Client: The target is a GNAT family N-acetyltransferase from Bacillota: MITLKEITKDNFWDCIELTVSKDQEDFVTSNAISIAQSKVQPECIPLAIYHHDIMVGFVMYCLDVDDNEYWIYRFMIDEKYQNMGYGTQALEQVIERIKEDKTHHNIFVGAHRDGEVAINLYKNFGFEFNGQIFGHEHVMVLTY

The starting nanobody, numbered sequentially along its chain, is: EVQLVESGGGLVQAGGSLRLSCVASGISIDNEIMAWYRQPPGNERDWVATIGKKKPWYADSVKGRFTVSRDNAKNTLYLQMNSLEPEDTATYYCWDNKEDIWGQGTLVTVSS

Consultant: Every structure here is computed rather than measured, so each effect on binding is a prediction.

Client: What does W95Y do? The binder's Trp95, in CDR3, rests against the target's Phe129, Asn130 and Gly131.

Consultant: The modelled interface deteriorates sharply, and the variant has no reliable placement on the target. Tyrosine is still aromatic, but its single ring probably covers less of this loop than tryptophan's two fused rings.

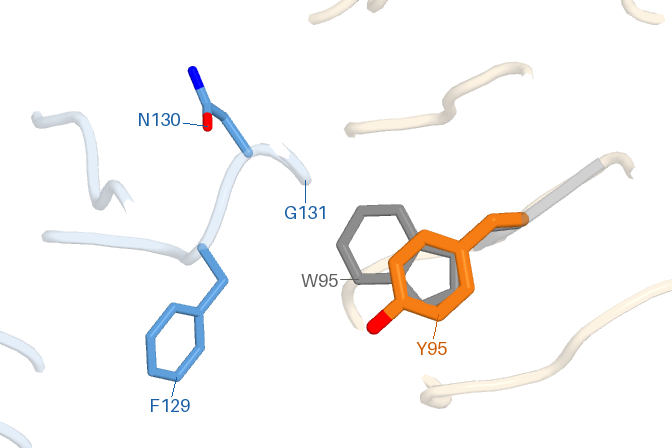
W95Y overlaid on the starting pose by target Phe129, Asn130 and Gly131, with the old side chain gray, the new one orange and target residues blue. Dashes in these pictures mark polar contacts in a single prediction; the text counts only contacts that most of the models share.

Client: And A35G? Ala35, in CDR1, only grazes the target's Asn130.

Consultant: Predicted affinity falls steeply, with no trustworthy binding geometry. So faint a contact hardly explains that. Glycine may loosen the binder's own strand or leave a gap among its side chains.

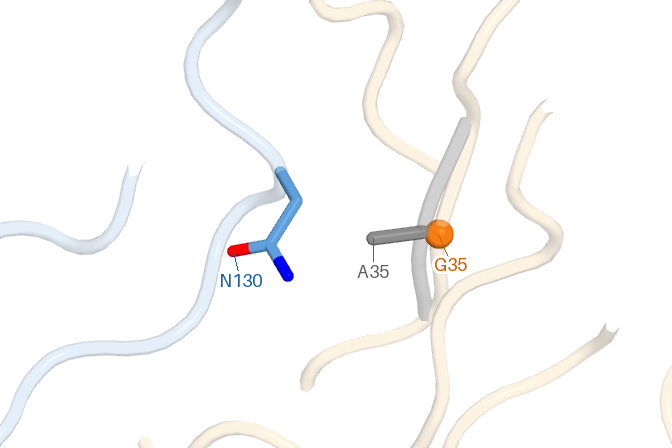
A35G overlaid on the starting pose near target Asn130.

Client: Ile33, also in CDR1, lies against the target's Glu128 and Asn130. What about I33L?

Consultant: It is predicted to destabilize the complex severely, and the binder's position becomes uncertain. Leucine is the same size but branches farther from the backbone, so shape seems to matter here beyond hydrophobicity.

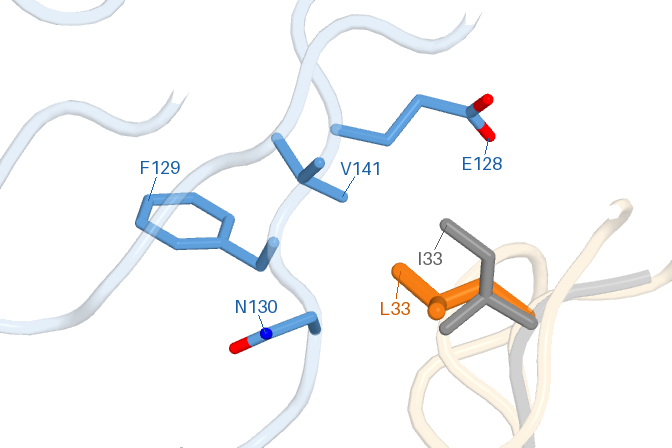
I33L overlaid on the starting pose among target Glu128, Phe129, Asn130 and Val141.

Client: How does W95L fare, replacing the tryptophan that covers target residues Phe129 to Gly131?

Consultant: The swap is predicted to diminish binding greatly, leaving no dependable pose. Together with the tyrosine result, this suggests that the loop favors a broad, flat partner, which neither smaller side chain supplies.

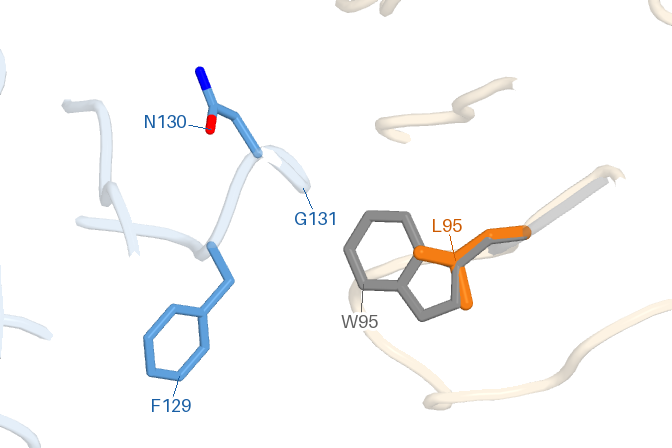
W95L overlaid on the starting pose beside target Phe129, Asn130 and Gly131.

Client: In CDR2, Lys53 forms a salt bridge with the target's Glu128 and leans on Thr143. What happens with K53S?

Consultant: Predicted affinity falls a long way, and no convincing arrangement emerges. Serine is short and neutral, so it presumably gives up both the charge pairing and the reach to Thr143.

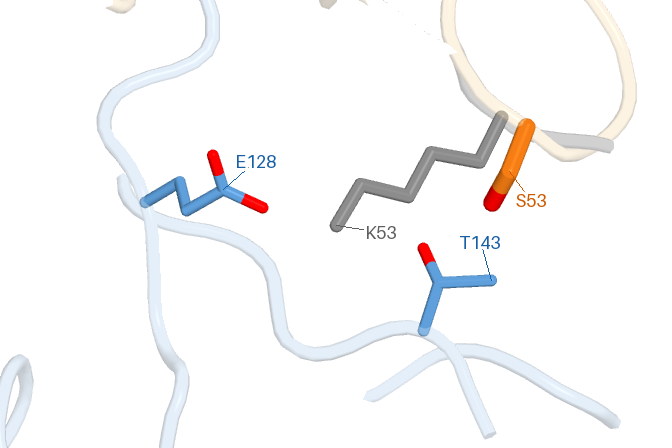
K53S overlaid on the starting pose near target Glu128 and Thr143.

Client: What of S28T+K54R? Ser28, in CDR1, has no lasting target contact. Lys54, in CDR2, sits against the target's His105 and Thr143 and hydrogen-bonds to the backbone of Tyr144.

Consultant: The modelled interface improves, and this variant becomes the incumbent. Thr28 still makes no lasting contact, while Arg54 keeps all of lysine's partners. Arginine's broader tip might suit them better, but the contacts show no clear cause, and neither swap can be credited alone.

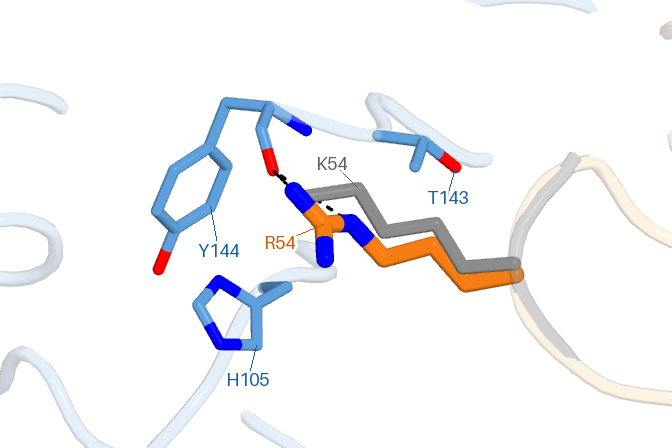
K54R beside target His105, Thr143 and Tyr144.

Client: On that incumbent, what does I33F do where isoleucine meets the target's Glu128 and Asn130?

Consultant: It is predicted to diminish binding, so Ile33 stays. Phenylalanine touches the same two residues, which leaves the loss unexplained by contacts alone. A rigid ring may fit this spot less comfortably than a compact, branched chain.

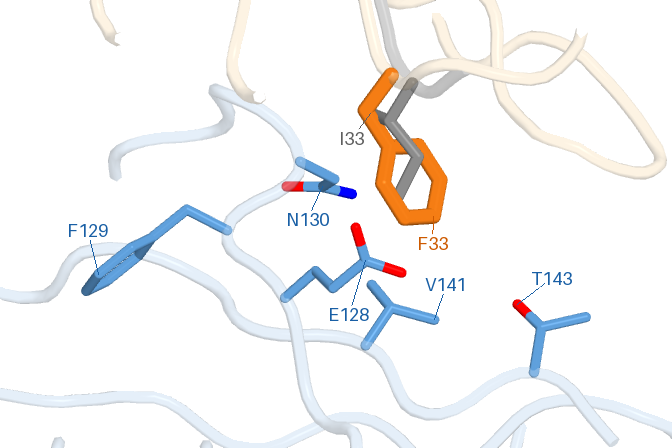
I33F among target Glu128, Phe129, Asn130, Val141 and Thr143.

Client: And I33V+K55L? Besides Ile33's contacts with the target's Glu128 and Asn130, this involves the salt bridge from CDR2's Lys55 to the target's Glu69.

Consultant: The pair is predicted to destabilize the complex badly, with no credible docking. Valine is one carbon smaller than isoleucine, and leucine cannot form a salt bridge. Either change, or both, could be responsible.

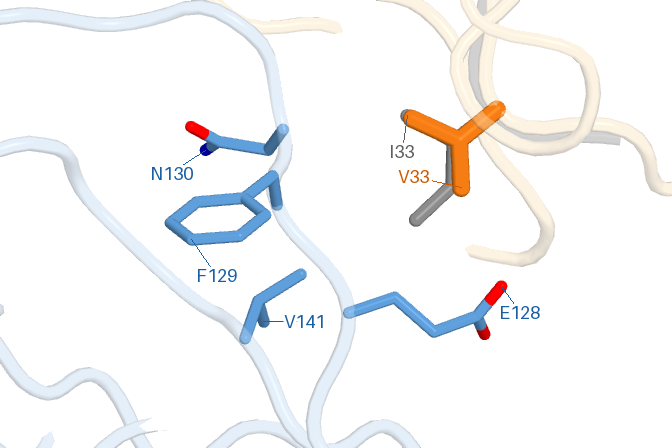
I33V, from I33V+K55L, overlaid on the incumbent's pose near target Glu128, Phe129, Asn130 and Val141.

Client: Lys98, in CDR3, makes no persistent contact with the target. What does K98A bring?

Consultant: A large fall in predicted affinity, and a binder that cannot be placed with confidence. No lost target contact accounts for it. The lysine might support CDR3's conformation or offset nearby acidic residues in the binder.

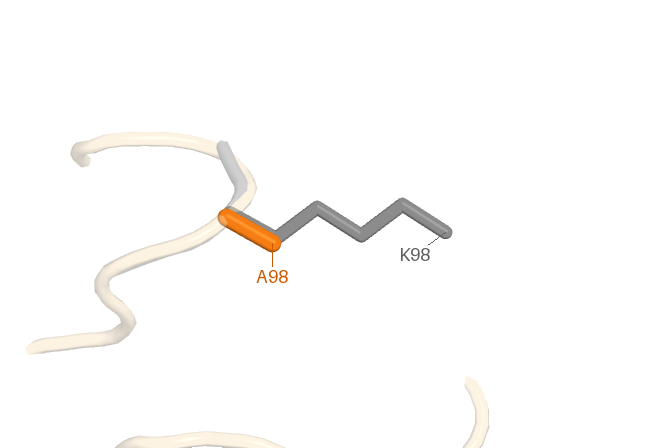
K98A overlaid on the incumbent's pose, with no target residue close enough to draw.

Client: What about R54N? Arg54 touches the target's His105 and Thr143 and hydrogen-bonds to the Tyr144 backbone.

Consultant: This swap is predicted to boost binding, so the incumbent now carries Thr28 and Asn54. Asparagine gives up His105 and Tyr144, keeps Thr143 and gains a hydrogen bond to the target's Asn106. A short amide may make its bond with less flexibility to lose, and positive charge appears dispensable here.

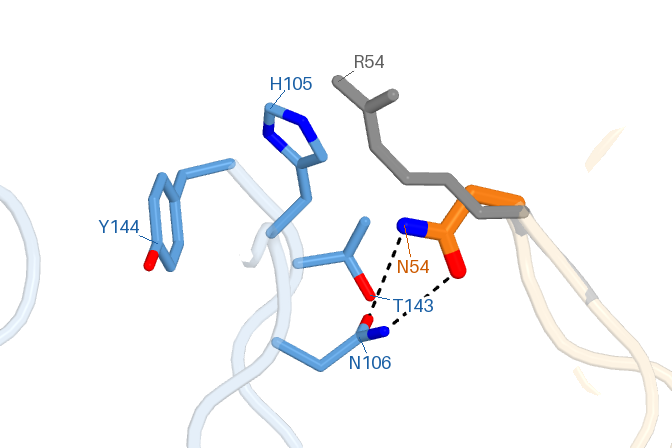
R54N among target His105, Asn106, Thr143 and Tyr144.

Client: In this incumbent, CDR2's Trp57 lies on the target's Phe108 and Val141 and hydrogen-bonds to Glu69. How does W57I turn out?

Consultant: The modelled interface deteriorates drastically, and no pose can be trusted. Isoleucine remains hydrophobic but lacks the wide ring and its NH donor, so it probably covers this nonpolar patch poorly as well as losing the bond.

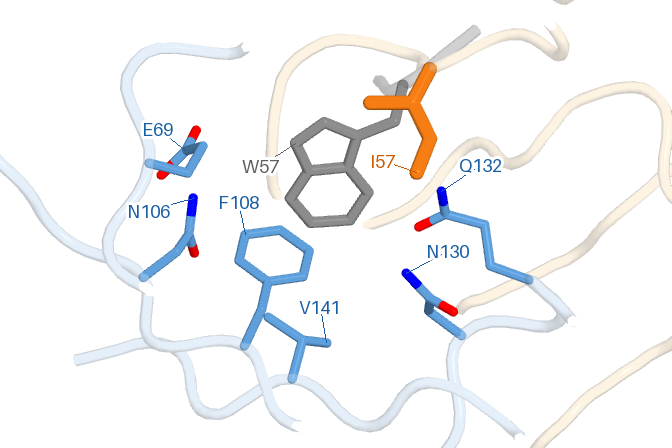
W57I overlaid on the incumbent's pose near target residues including Glu69, Phe108 and Val141.

Client: And N54L, where asparagine bonds to the target's Asn106 and touches Thr143?

Consultant: Predicted affinity falls markedly. Leucine contacts the target's His105 and Thr143 but makes no hydrogen bond. Lysine, arginine and asparagine each make one from this position, which suggests that packing alone is insufficient.

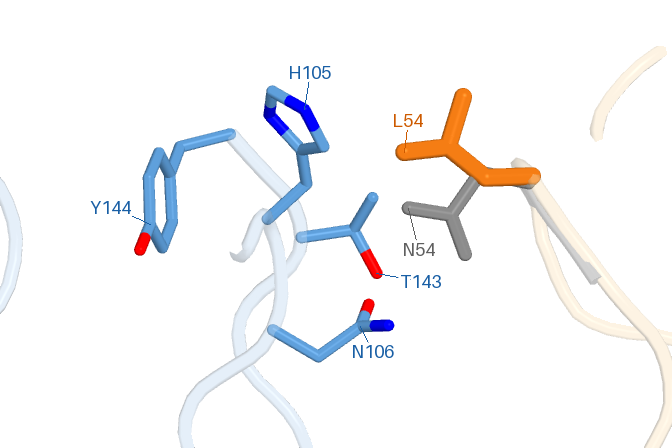
N54L among target His105, Asn106, Thr143 and Tyr144.

Client: What comes of I33Y+N54Q? Ile33 meets the target's Glu128 and Asn130, while Asn54 engages Asn106 and Thr143.

Consultant: Together they are predicted to diminish binding substantially. Locally, little looks amiss: Tyr33 keeps both contacts and adds a hydrogen bond to Thr143, and Gln54 retains asparagine's partners. Elsewhere, though, the binder's Lys55 loses its salt bridge to Glu69, Trp57 leaves Val141, and Asn97 loses its hydrogen bond to Glu128. The larger side chains may shift the whole binder, although the effect cannot be assigned to either one.

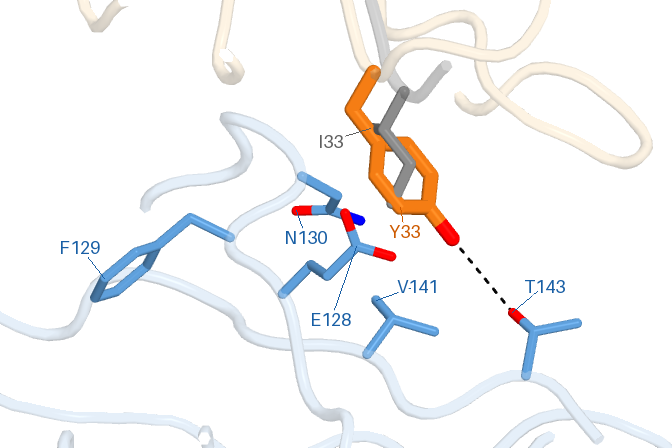
I33Y, from I33Y+N54Q, among target Glu128, Phe129, Asn130, Val141 and Thr143.

Client: How about K53N, at the lysine that pairs with the target's Glu128 and touches Thr143?

Consultant: It is predicted to destabilize the complex greatly, without a well-defined binding mode. Asparagine, like serine, is polar but shorter and uncharged. The position probably needs lysine's length, its charge or both.

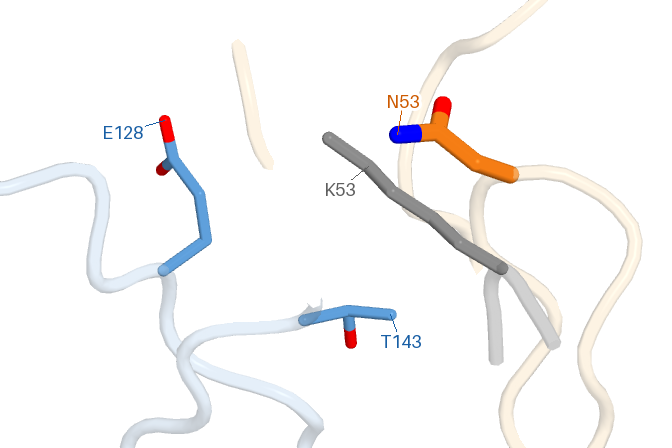
K53N near target Glu128 and Thr143.

Client: What does I33L do now that Thr28 and Asn54 are present? Ile33 still rests on the target's Glu128 and Asn130.

Consultant: Again the modelled interface deteriorates severely, and the placement is unreliable. The preference for isoleucine holds in both backgrounds, consistent with a local requirement for its shape.

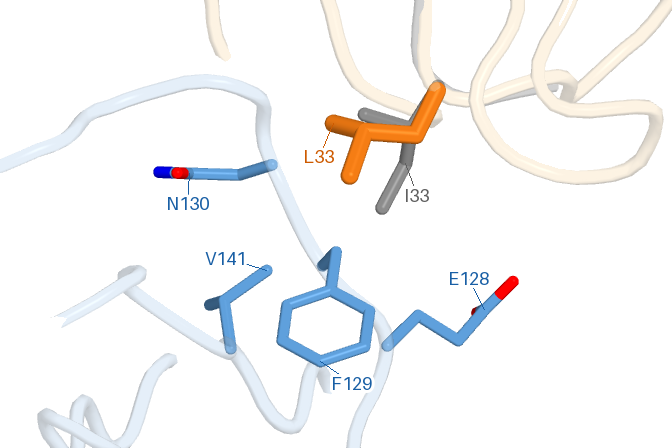
I33L overlaid on the incumbent's pose near target Glu128, Phe129, Asn130 and Val141.

Client: And I33L+K55P, changing both that contact with the target's Glu128 and Asn130 and the lysine paired with Glu69?

Consultant: Predicted affinity falls heavily, with no convincing pose. Proline removes the charge and could distort CDR2, but I33L already causes a large loss alone, so this says little about position 55.

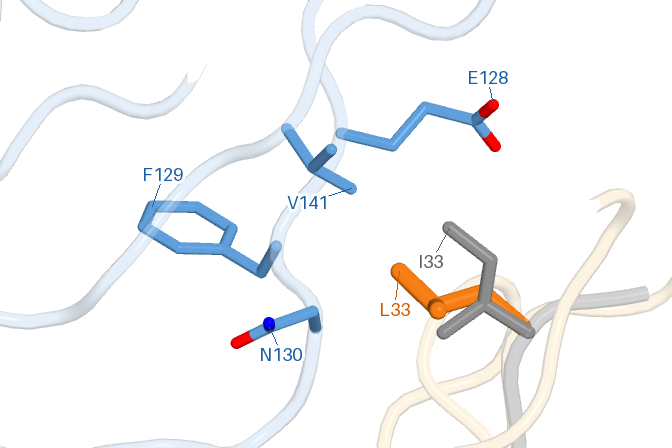
I33L, from I33L+K55P, overlaid on the incumbent's pose near target Glu128, Phe129, Asn130 and Val141.

Client: In CDR3, Asn97 hydrogen-bonds to the target's Glu128. What does N97S do?

Consultant: It is predicted to stabilize the complex, and the variant becomes the incumbent. Ser97 bonds to the backbone of the target's Phe129 instead. Its small hydroxyl may fit closer to the loop, where the backbone offers a less mobile partner than a glutamate side chain.

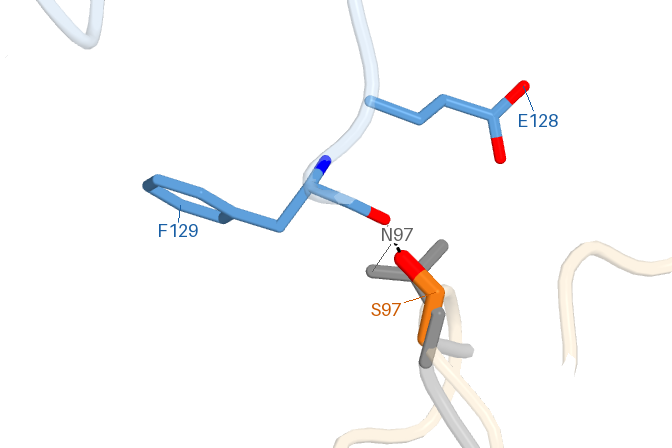
N97S beside target Glu128 and Phe129.

Client: Which design comes out best overall?

Consultant: The one carrying S28T+K54N+N97S. Its interface is confidently modelled, and its predicted affinity is far above the starting design's. Its sequence is: EVQLVESGGGLVQAGGSLRLSCVASGITIDNEIMAWYRQPPGNERDWVATIGKNKPWYADSVKGRFTVSRDNAKNTLYLQMNSLEPEDTATYYCWDSKEDIWGQGTLVTVSS

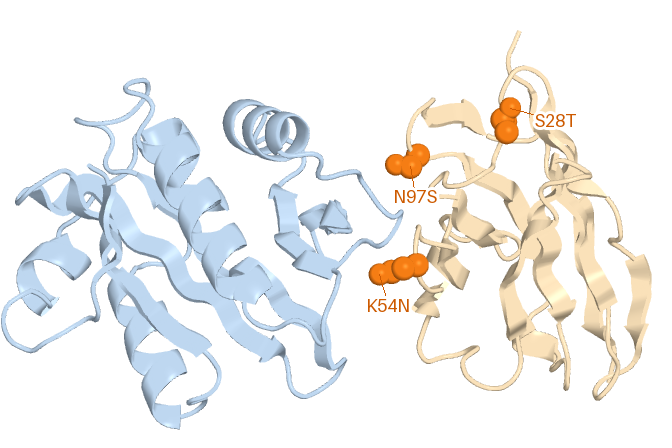
The whole final complex, with the target pale blue, the binder pale orange and side chains that differ from the start as orange spheres.

Client: So what does this target want from a binder?

Consultant: The predictions favor close coverage of the target's loop from Glu128 to Gln132. On the binder, that means a broad tryptophan at 95, isoleucine's particular shape at 33 and a small serine at 97 bonding to the loop's backbone. The binder's Tyr37 and Thr50 also bond to that backbone, and Trp47 lies against Gly131 and Gln132, though none of these three is varied.

In CDR2, they favor lysine at 53 for the target's Glu128, tryptophan at 57 over Phe108 and Val141, and a hydrogen-bonding side chain at 54, with asparagine the best of those tried. Lys55 pairs with the target's Glu69, but its importance is never isolated.

They argue against shrinking Trp57 or Trp95, short neutral residues at 53, leucine at 54, and leucine or aromatic rings at 33. They also favor leaving the binder's Ala35 and Lys98 in place, even though these make little or no contact with the target.